# Fitting a minibinder to a helical site on an E3 ubiquitin ligase

How does a small protein grip a helical surface where hydrophobic side chains lie among charged ones? This site, on an E3 ubiquitin protein ligase from Pentapetalae, offers leucines, methionines and a phenylalanine to bury. Its glutamates and lysines, however, need either polar partners or continued access to water.

Target sequence: MNMKAESLDTARNAIDNAGSTIEELELQLQKCVITKNELEIKMEEAVQDSGSKDIKEEFHVMASALSKEMGMMEAQLNRWKETAHEAISLREEAQSLKVRLSEKVLFHCYWLTPQPPPISYHKVRC

Starting minibinder, 94 residues: SEEERRRLIERPSERYARADPEEARLIGRALAVLYLAAARSLPDPDSPEAVSYRVKAIRLMIASGEPPLTGLGGKDPEEALREAEELERRLRRA

This is the structural model for those sequences.
Amino acid sequence: MNMKAESLDTARNAIDNAGSTIEELELQLQKCVITKNELEIKMEEAVQDSGSKDIKEEFHVMASALSKEMGMMEAQLNRWKETAHEAISLREEAQSLKVRLSEKVLFHCYWLTPQPPPISYHKVRC
Amino acid sequence: SEEERRRLIERPSERYARADPEEARLIGRALAVLYLAAARSLPDPDSPEAVSYRVKAIRLMIASGEPPLTGLGGKDPEEALREAEELERRLRRA
Repeated sequence: MNMKAESLDTARNAIDNAGSTIEELELQLQKCVITKNELEIKMEEAVQDSGSKDIKEEFHVMASALSKEMGMMEAQLNRWKETAHEAISLREEAQSLKVRLSEKVLFHCYWLTPQPPPISYHKVRC
Repeated sequence: SEEERRRLIERPSERYARADPEEARLIGRALAVLYLAAARSLPDPDSPEAVSYRVKAIRLMIASGEPPLTGLGGKDPEEALREAEELERRLRRA
């Protein structure tokens, strides 16, 4: 019982941690997409301005760095989603065991009650 | 890759320092993301380096007028900065 209760708390904490991390990564990815799009617009504007090759290259370097970080964040996001999925599966398994244990206790108590029910007894409700 | 990441931050930081206000907002947004990525790349999230990267990112978010971060606290950026600076000071004394 302590081991089961400890497992449920651990699963809840893991789900909460994964959820918070997923939200942060999604927010950072959204910021990266917006910033990269704005850098690309600045690069296009620099193409129209003959004095802007230095600026275009700097924005390109930043956009490339952001694209690399976006790929790494997407990989991390996928790992955290798997962690959340595993924690949810563990919680569901623990809850299923809890239900099955309760059913065994009810079955044991039901069949051990003093009896017999008379012919007037009700159909057993499950 | 850490050396490469540090180099990628250094050039935009120099550009940021001399940029006009419109470019500074854009470069600042990019830098904030890169500093958060640098903090995430470190093995100890409570190391002085990781905390320093987060402080720099929060300062850039405030300067760029970015919306508050959600998920990890939903805190106002000024409050997040105070907490991060206090943690940085404590880590330096240890």

Every structure and binding verdict here comes from computation, not measurement.

The binder meets the target through helix 1, helix 2 and a loop. Each candidate is made from the template, meaning the best design so far, and is compared with it.

## 1. L26A

Does L26A make this a weaker binder of the target?

Yes, it is predicted to be far weaker, and the template stays. The binder's Leu26, on helix 2, nestles against the target's Glu38, Leu39 and Lys42. With alanine there, the complex cannot be modelled reliably. A lone methyl group probably cannot reach across Leu39 and the carbon stems of its charged neighbours.

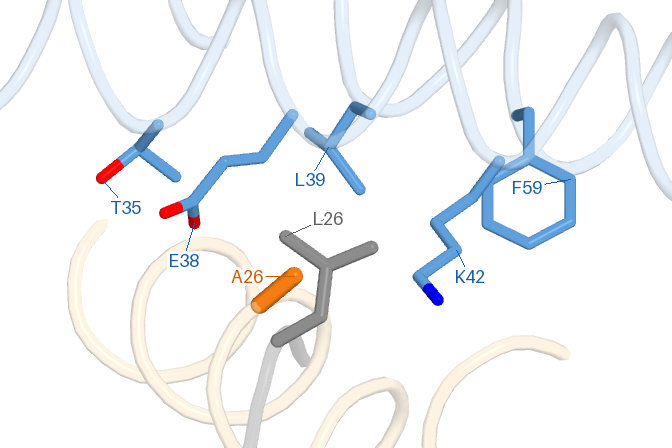
L26A, with the old side chain gray, the new one orange, and target residues including Glu38, Leu39 and Lys42 blue. Each close-up shows one of several predicted models, with close polar atoms joined by dashes; only those that persist from model to model count as bonds in the text.

## 2. A30H and T70V

If A30H and T70V are made, is the result a stronger or weaker binder?

Much weaker in the prediction, so neither is kept. Ala30 on helix 2 grazes the target's Thr35, Met62 and Leu66, while Thr70 in the loop brushes target Glu24 and Leu27. The candidate has no dependable placement. Histidine may be too bulky and polar for its spot, though the pairing leaves the cause open.

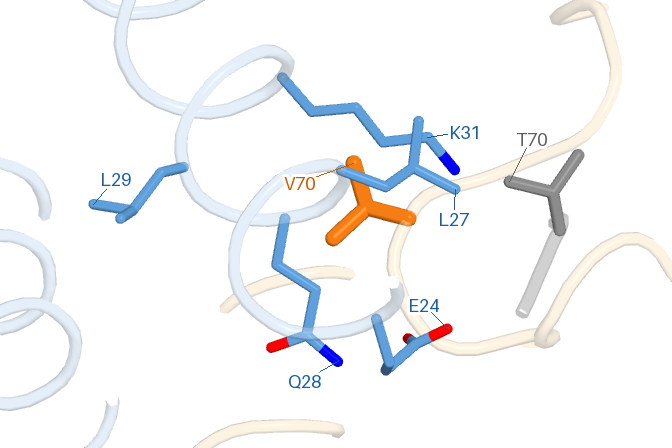
T70V overlaid on the template's pose, near target Glu24, Leu27 and Gln28.

## 3. R15Y, L26F and L34F

How do R15Y, L26F and L34F change engagement with the target?

They greatly weaken predicted engagement and are discarded. Arg15 on helix 1 forms a salt bridge with target Glu58, which tyrosine cannot reproduce. On helix 2, rigid rings replace the well-packed Leu26 and also Leu34, which skims target Ala65 and Glu69. No trustworthy complex emerges, and either lost charge or added bulk could be responsible.

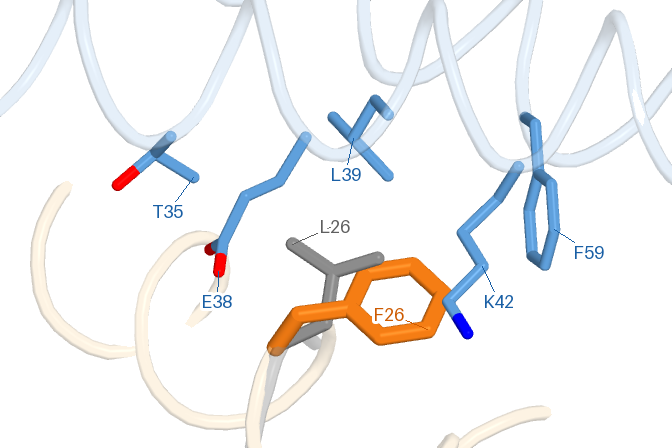
L26F beside target Glu38, Leu39, Lys42 and Phe59.

## 4. L26E and K56R

Would L26E with K56R weaken the binder?

Yes, severely, according to the prediction, and the template stands. Lys56 on helix 3 has no lasting contact with the target, so suspicion falls on position 26. Glutamate there would bring a negative charge beside target Glu38 and hydrophobic Leu39, which may be why the binder's position becomes uncertain.

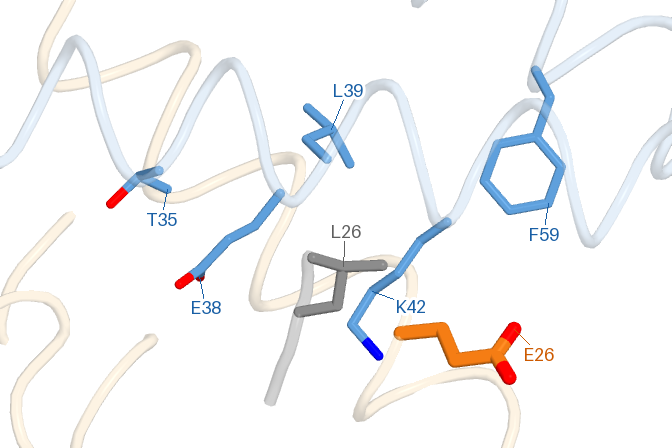
L26E among target Thr35, Glu38, Leu39 and Lys42.

## 5. E66K

With E66K, would you call the binder stronger or weaker?

Weaker, as computed, so the mutation is dropped. The binder's Glu66 sits in the loop, just within reach of target Lys31, and the lysine version cannot be placed with confidence. Reversing the charge plausibly turns attraction into repulsion, which can matter even when side chains hardly meet.

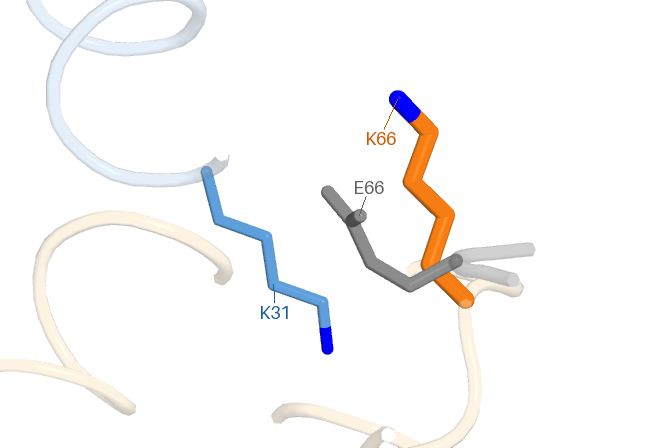
E66K next to target Lys31.

## 6. T70L

What does T70L do to engagement with the target?

It leaves predicted engagement about the same, and the template keeps threonine. Where Thr70 only brushes target Glu24 and Leu27, leucine rests against Glu24 and Gln28. Elsewhere, binder Val33 and Arg40 gain contacts with target Glu69, but the binder loses its Glu4 salt bridge and some packing by Leu8 and Arg40. Gains and losses appear to cancel.

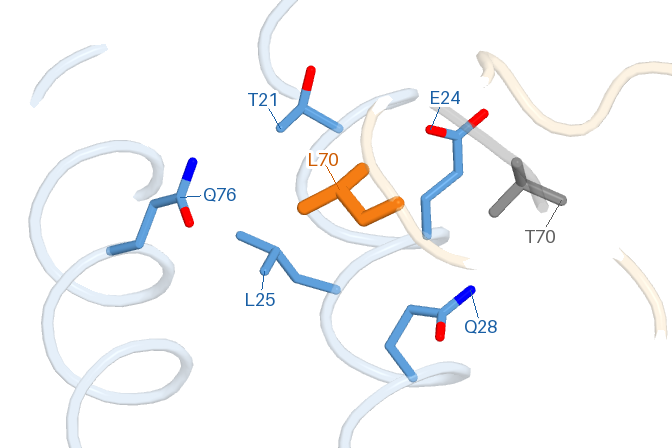
T70L near target Glu24, Leu25 and Gln28, with the old binder overlaid on the new pose.

## 7. K56R and G71N

Might K56R and G71N make for a weaker binder?

No, a stronger one is predicted, and both mutations enter the template. Position 56 on helix 3 still makes no steady contact. In the loop, Asn71 lightly meets target Glu24, where glycine has no regular partner. Binder Thr70 gains a hydrogen bond to Glu24, while Leu69 leaves target Leu27. A better-seated loop is a reasonable explanation, but neither mutation is tested alone.

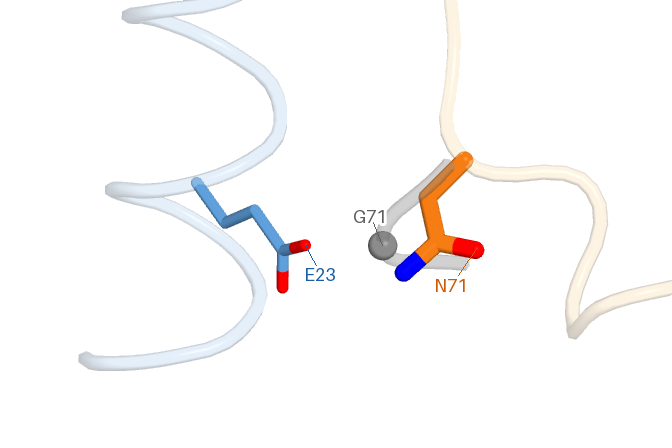
G71N and target Glu23, with the old binder overlaid on the new pose.

## 8. L26G and V33M

If L26G and V33M are made, is binding stronger or weaker?

Far weaker by prediction, with no credible bound arrangement, so both are set aside. Glycine removes the side chain at position 26, where shortening to alanine is already costly. That could mask whatever methionine does in place of Val33, a helix 2 residue lying against target Cys32 and Leu66.

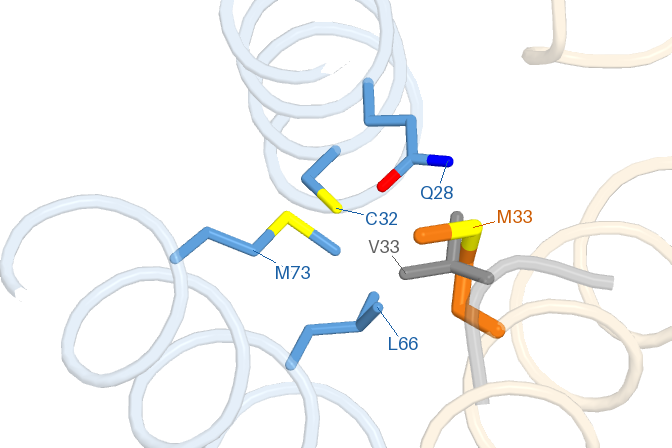
V33M with target Gln28, Cys32, Leu66 and Met73.

## 9. E23M and I27M

How would E23M and I27M alter the binder's hold?

They loosen the modelled hold and are not adopted. Both helix 2 methionines keep their predecessors' target partners: Phe59 for position 23, and Phe59 and Met62 for position 27. Farther away, binder Glu4, Leu36 and Arg40 lose contact with target Lys68, Gln28 and Met73, respectively. The flexible side chains may shift the binder without gaining any new partner.

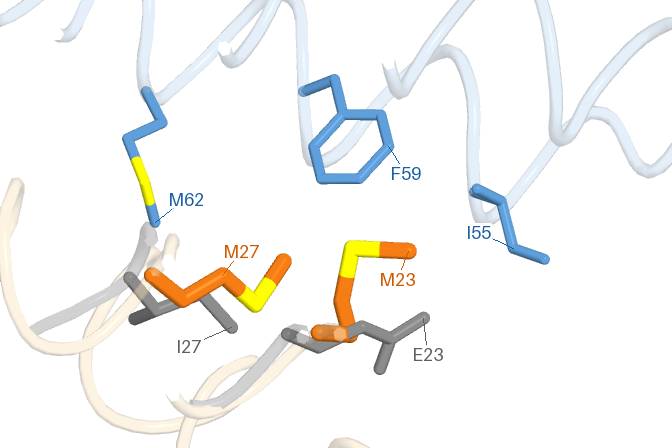
I27M and E23M facing target Ile55, Phe59 and Met62.

## 10. R11H and A37K

Do R11H and A37K weaken binding?

Yes, the computed loss is large, and the template is unchanged. Arg11 on helix 1 pairs with target Glu58, a salt bridge that the shorter, mostly neutral histidine is unlikely to keep. Ala37 on helix 2 sits against target Glu69, where lysine might lack room despite its complementary charge. Without a reliable model of the complex, both explanations remain tentative.

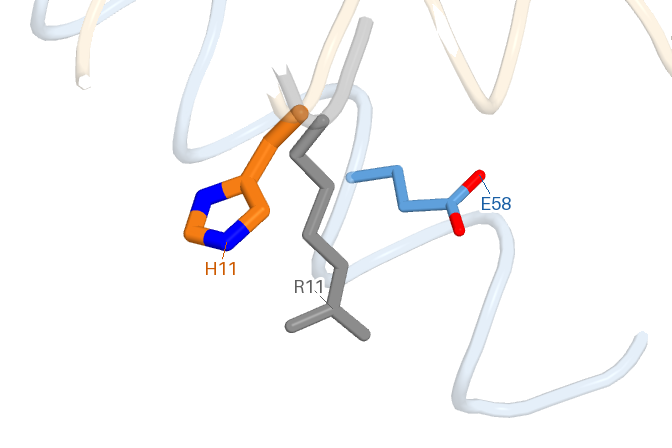
R11H superimposed on the template's pose, beside target Glu58.

## 11. L8F and N71I

Would L8F and N71I give a stronger or weaker binder?

A much weaker one is expected, and neither carries forward. Leu8 on helix 1 leans on target Ala65, and the loop's Asn71 grazes target Glu24. The candidate finds no convincing position. Phenylalanine could crowd the first contact, or isoleucine could disturb the loop's shape.

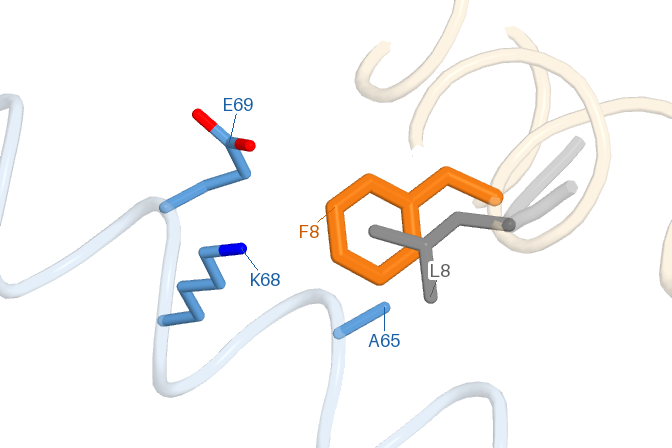
L8F superimposed on the template's pose, with target Ala65, Lys68 and Glu69.

## 12. V33I

How does V33I change engagement with the target?

It strengthens predicted engagement and joins the template. Isoleucine keeps valine's contacts with target Cys32 and Leu66 and also reaches Lys31. Binder Arg29 gains a hydrogen bond to target Thr35, and Leu69 a backbone hydrogen bond to target Gln28, although Arg11 loses its salt bridge. One extra carbon seems to fill spare room beside helix 2 while preserving valine's branched shape.

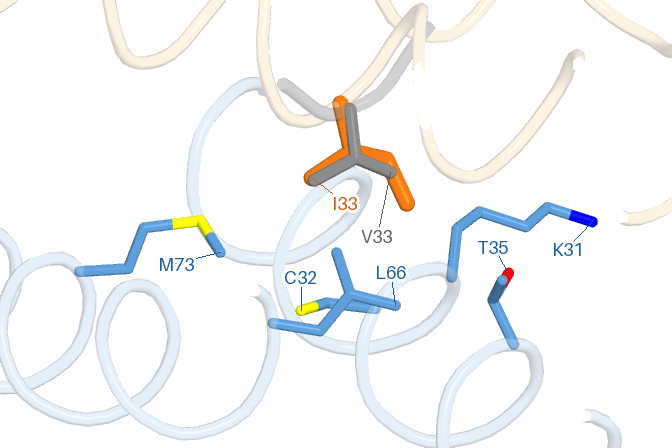
V33I amid target Lys31, Cys32, Thr35 and Leu66.

## 13. A30D, L36W and L69I

With A30D, L36W and L69I, is the binder any weaker?

Yes, far weaker in the prediction, and all three are dropped. In the template, Leu36 on helix 2 contacts target Gln28, and the loop's Leu69 engages both Gln28 and Lys31. Reshaping them may spoil that fit, while aspartate at position 30 would carry charge toward the target's nonpolar Met62 and Leu66. The complex is too uncertain to separate these effects.

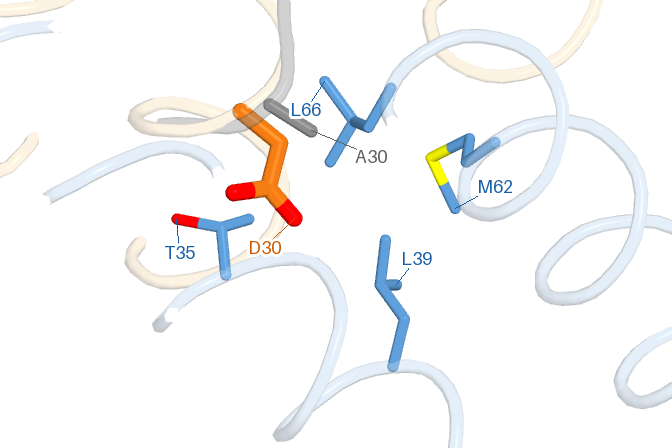
A30D overlaid on the template's pose, near target Thr35, Leu39, Met62 and Leu66.

## 14. E4Y, L26P and A30G

If E4Y, L26P and A30G are made, is the result stronger or weaker?

Weaker, as modelled, so the template stays. On helix 1, Tyr4 trades a salt bridge with target Lys68 for a hydrogen bond. Pro26 still meets target Glu38 and Leu39, and Gly30 keeps alanine's faint contacts. Binder Leu31 and Leu34 replace Ile27 against target Met62, while Arg18 loses a salt bridge and Arg29 a hydrogen bond. Proline and glycine both tend to destabilize helices, so helix 2 may suffer too.

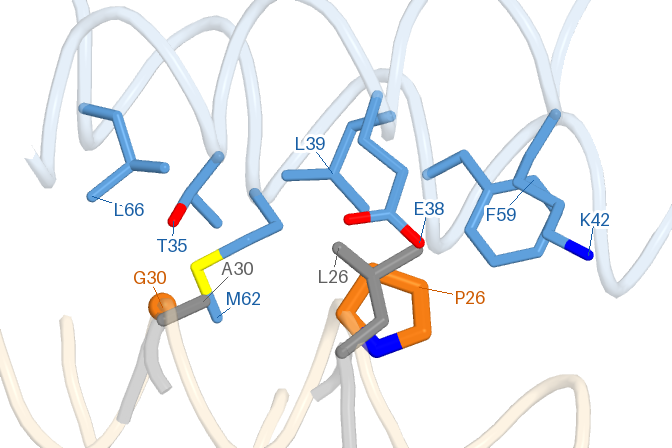
L26P and A30G opposite target Glu38, Leu39, Lys42, Met62 and Leu66.

## 15. R5N and R40W

What happens to engagement with R5N and R40W?

Predicted engagement falls sharply, and both are rejected. Arg5 on helix 1 makes a salt bridge with target Glu69, which asparagine scarcely reaches. Arg40 on helix 2 lies along target Leu25 and Met73 and hydrogen-bonds to Gln28 and Gln76; tryptophan retains only Leu25. Binder Leu69 also loses its backbone hydrogen bond. Arginine's long stem and charged tip apparently suit this mixed surface, though the two losses cannot be weighed separately.

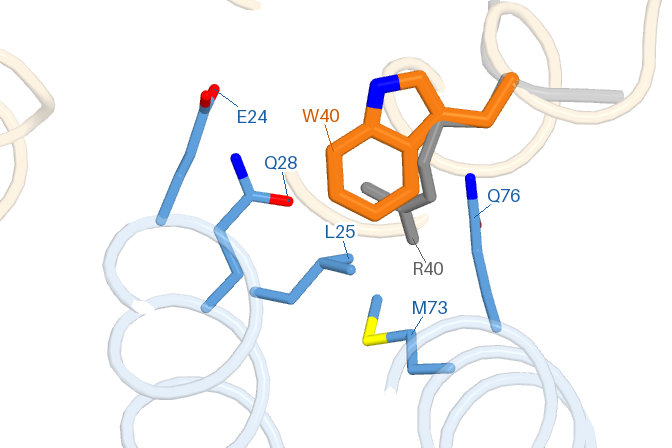
R40W with target Leu25, Gln28, Met73 and Gln76.

## 16. A30V, A37G and T70I

Can you tell me whether A30V, A37G and T70I weaken the binder?

They strengthen its predicted binding, in fact, and all three are kept. Val30 settles against target Met62 and Leu66, which alanine only grazes. Gly37 gives up most contact with target Glu69, and Ile70 maintains the loop's packing against target Glu24. Binder Arg5, Arg15 and Arg29 add contacts with target Met72, Met62 and Lys31, respectively, while Leu34 leaves target Leu66. Valine's fit is an appealing explanation, but the credit belongs to the set.

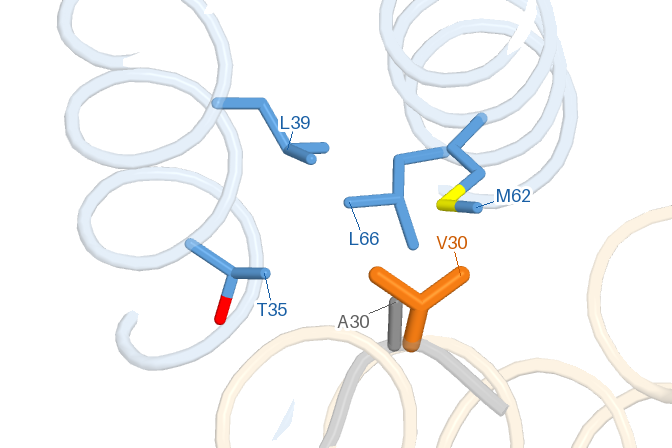
A30V beside target Thr35, Leu39, Met62 and Leu66.

## Which design comes out best?

The design carrying A30V, V33I, A37G, K56R, T70I and G71N does. It is predicted to bind far better than the starting minibinder, with a confidently modelled interface.

Final sequence: SEEERRRLIERPSERYARADPEEARLIGRVLAILYLGAARSLPDPDSPEAVSYRVRAIRLMIASGEPPLINLGGKDPEEALREAEELERRLRRA

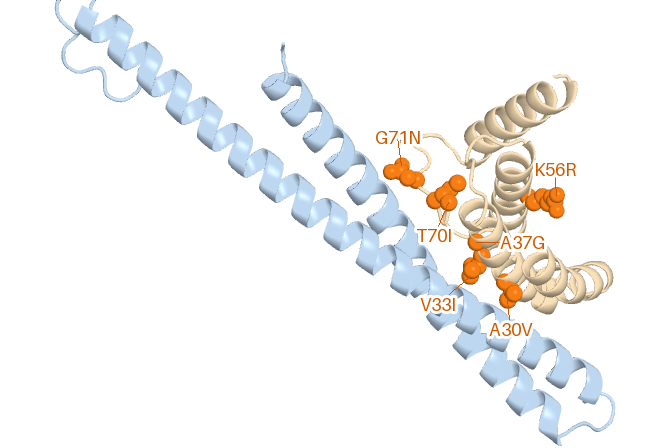
The whole final complex, with the target pale blue, the binder pale orange, and side chains that differ from the start as orange spheres.

## What does this target want from a binder?

The predictions favor medium-sized aliphatic side chains along binder helix 2: leucine at 26, isoleucine at 27 and 33, and valine at 30. The evidence is cleanest at 26 and 33, where single mutations isolate the effect.

Around that core, they favor complementary charges. Binder Arg15 and Arg18 pair with target Glu58, Arg5 and Arg40 with target Glu69, and Arg29 with target Glu38. Binder Glu4, Glu22 and Glu66 face the target's Lys68, Lys42 and Lys31. The binder's loop adds packing and backbone hydrogen bonds through positions 69 to 71, and tolerates threonine, leucine or isoleucine at 70.

The predictions argue against shrinking binder Leu26 or reversing the charge of Glu66. Less certainly, since those mutations come in groups, they also discourage histidine or aspartate at 30, proline at 26, and aromatic rings in place of the interface's leucines and arginines.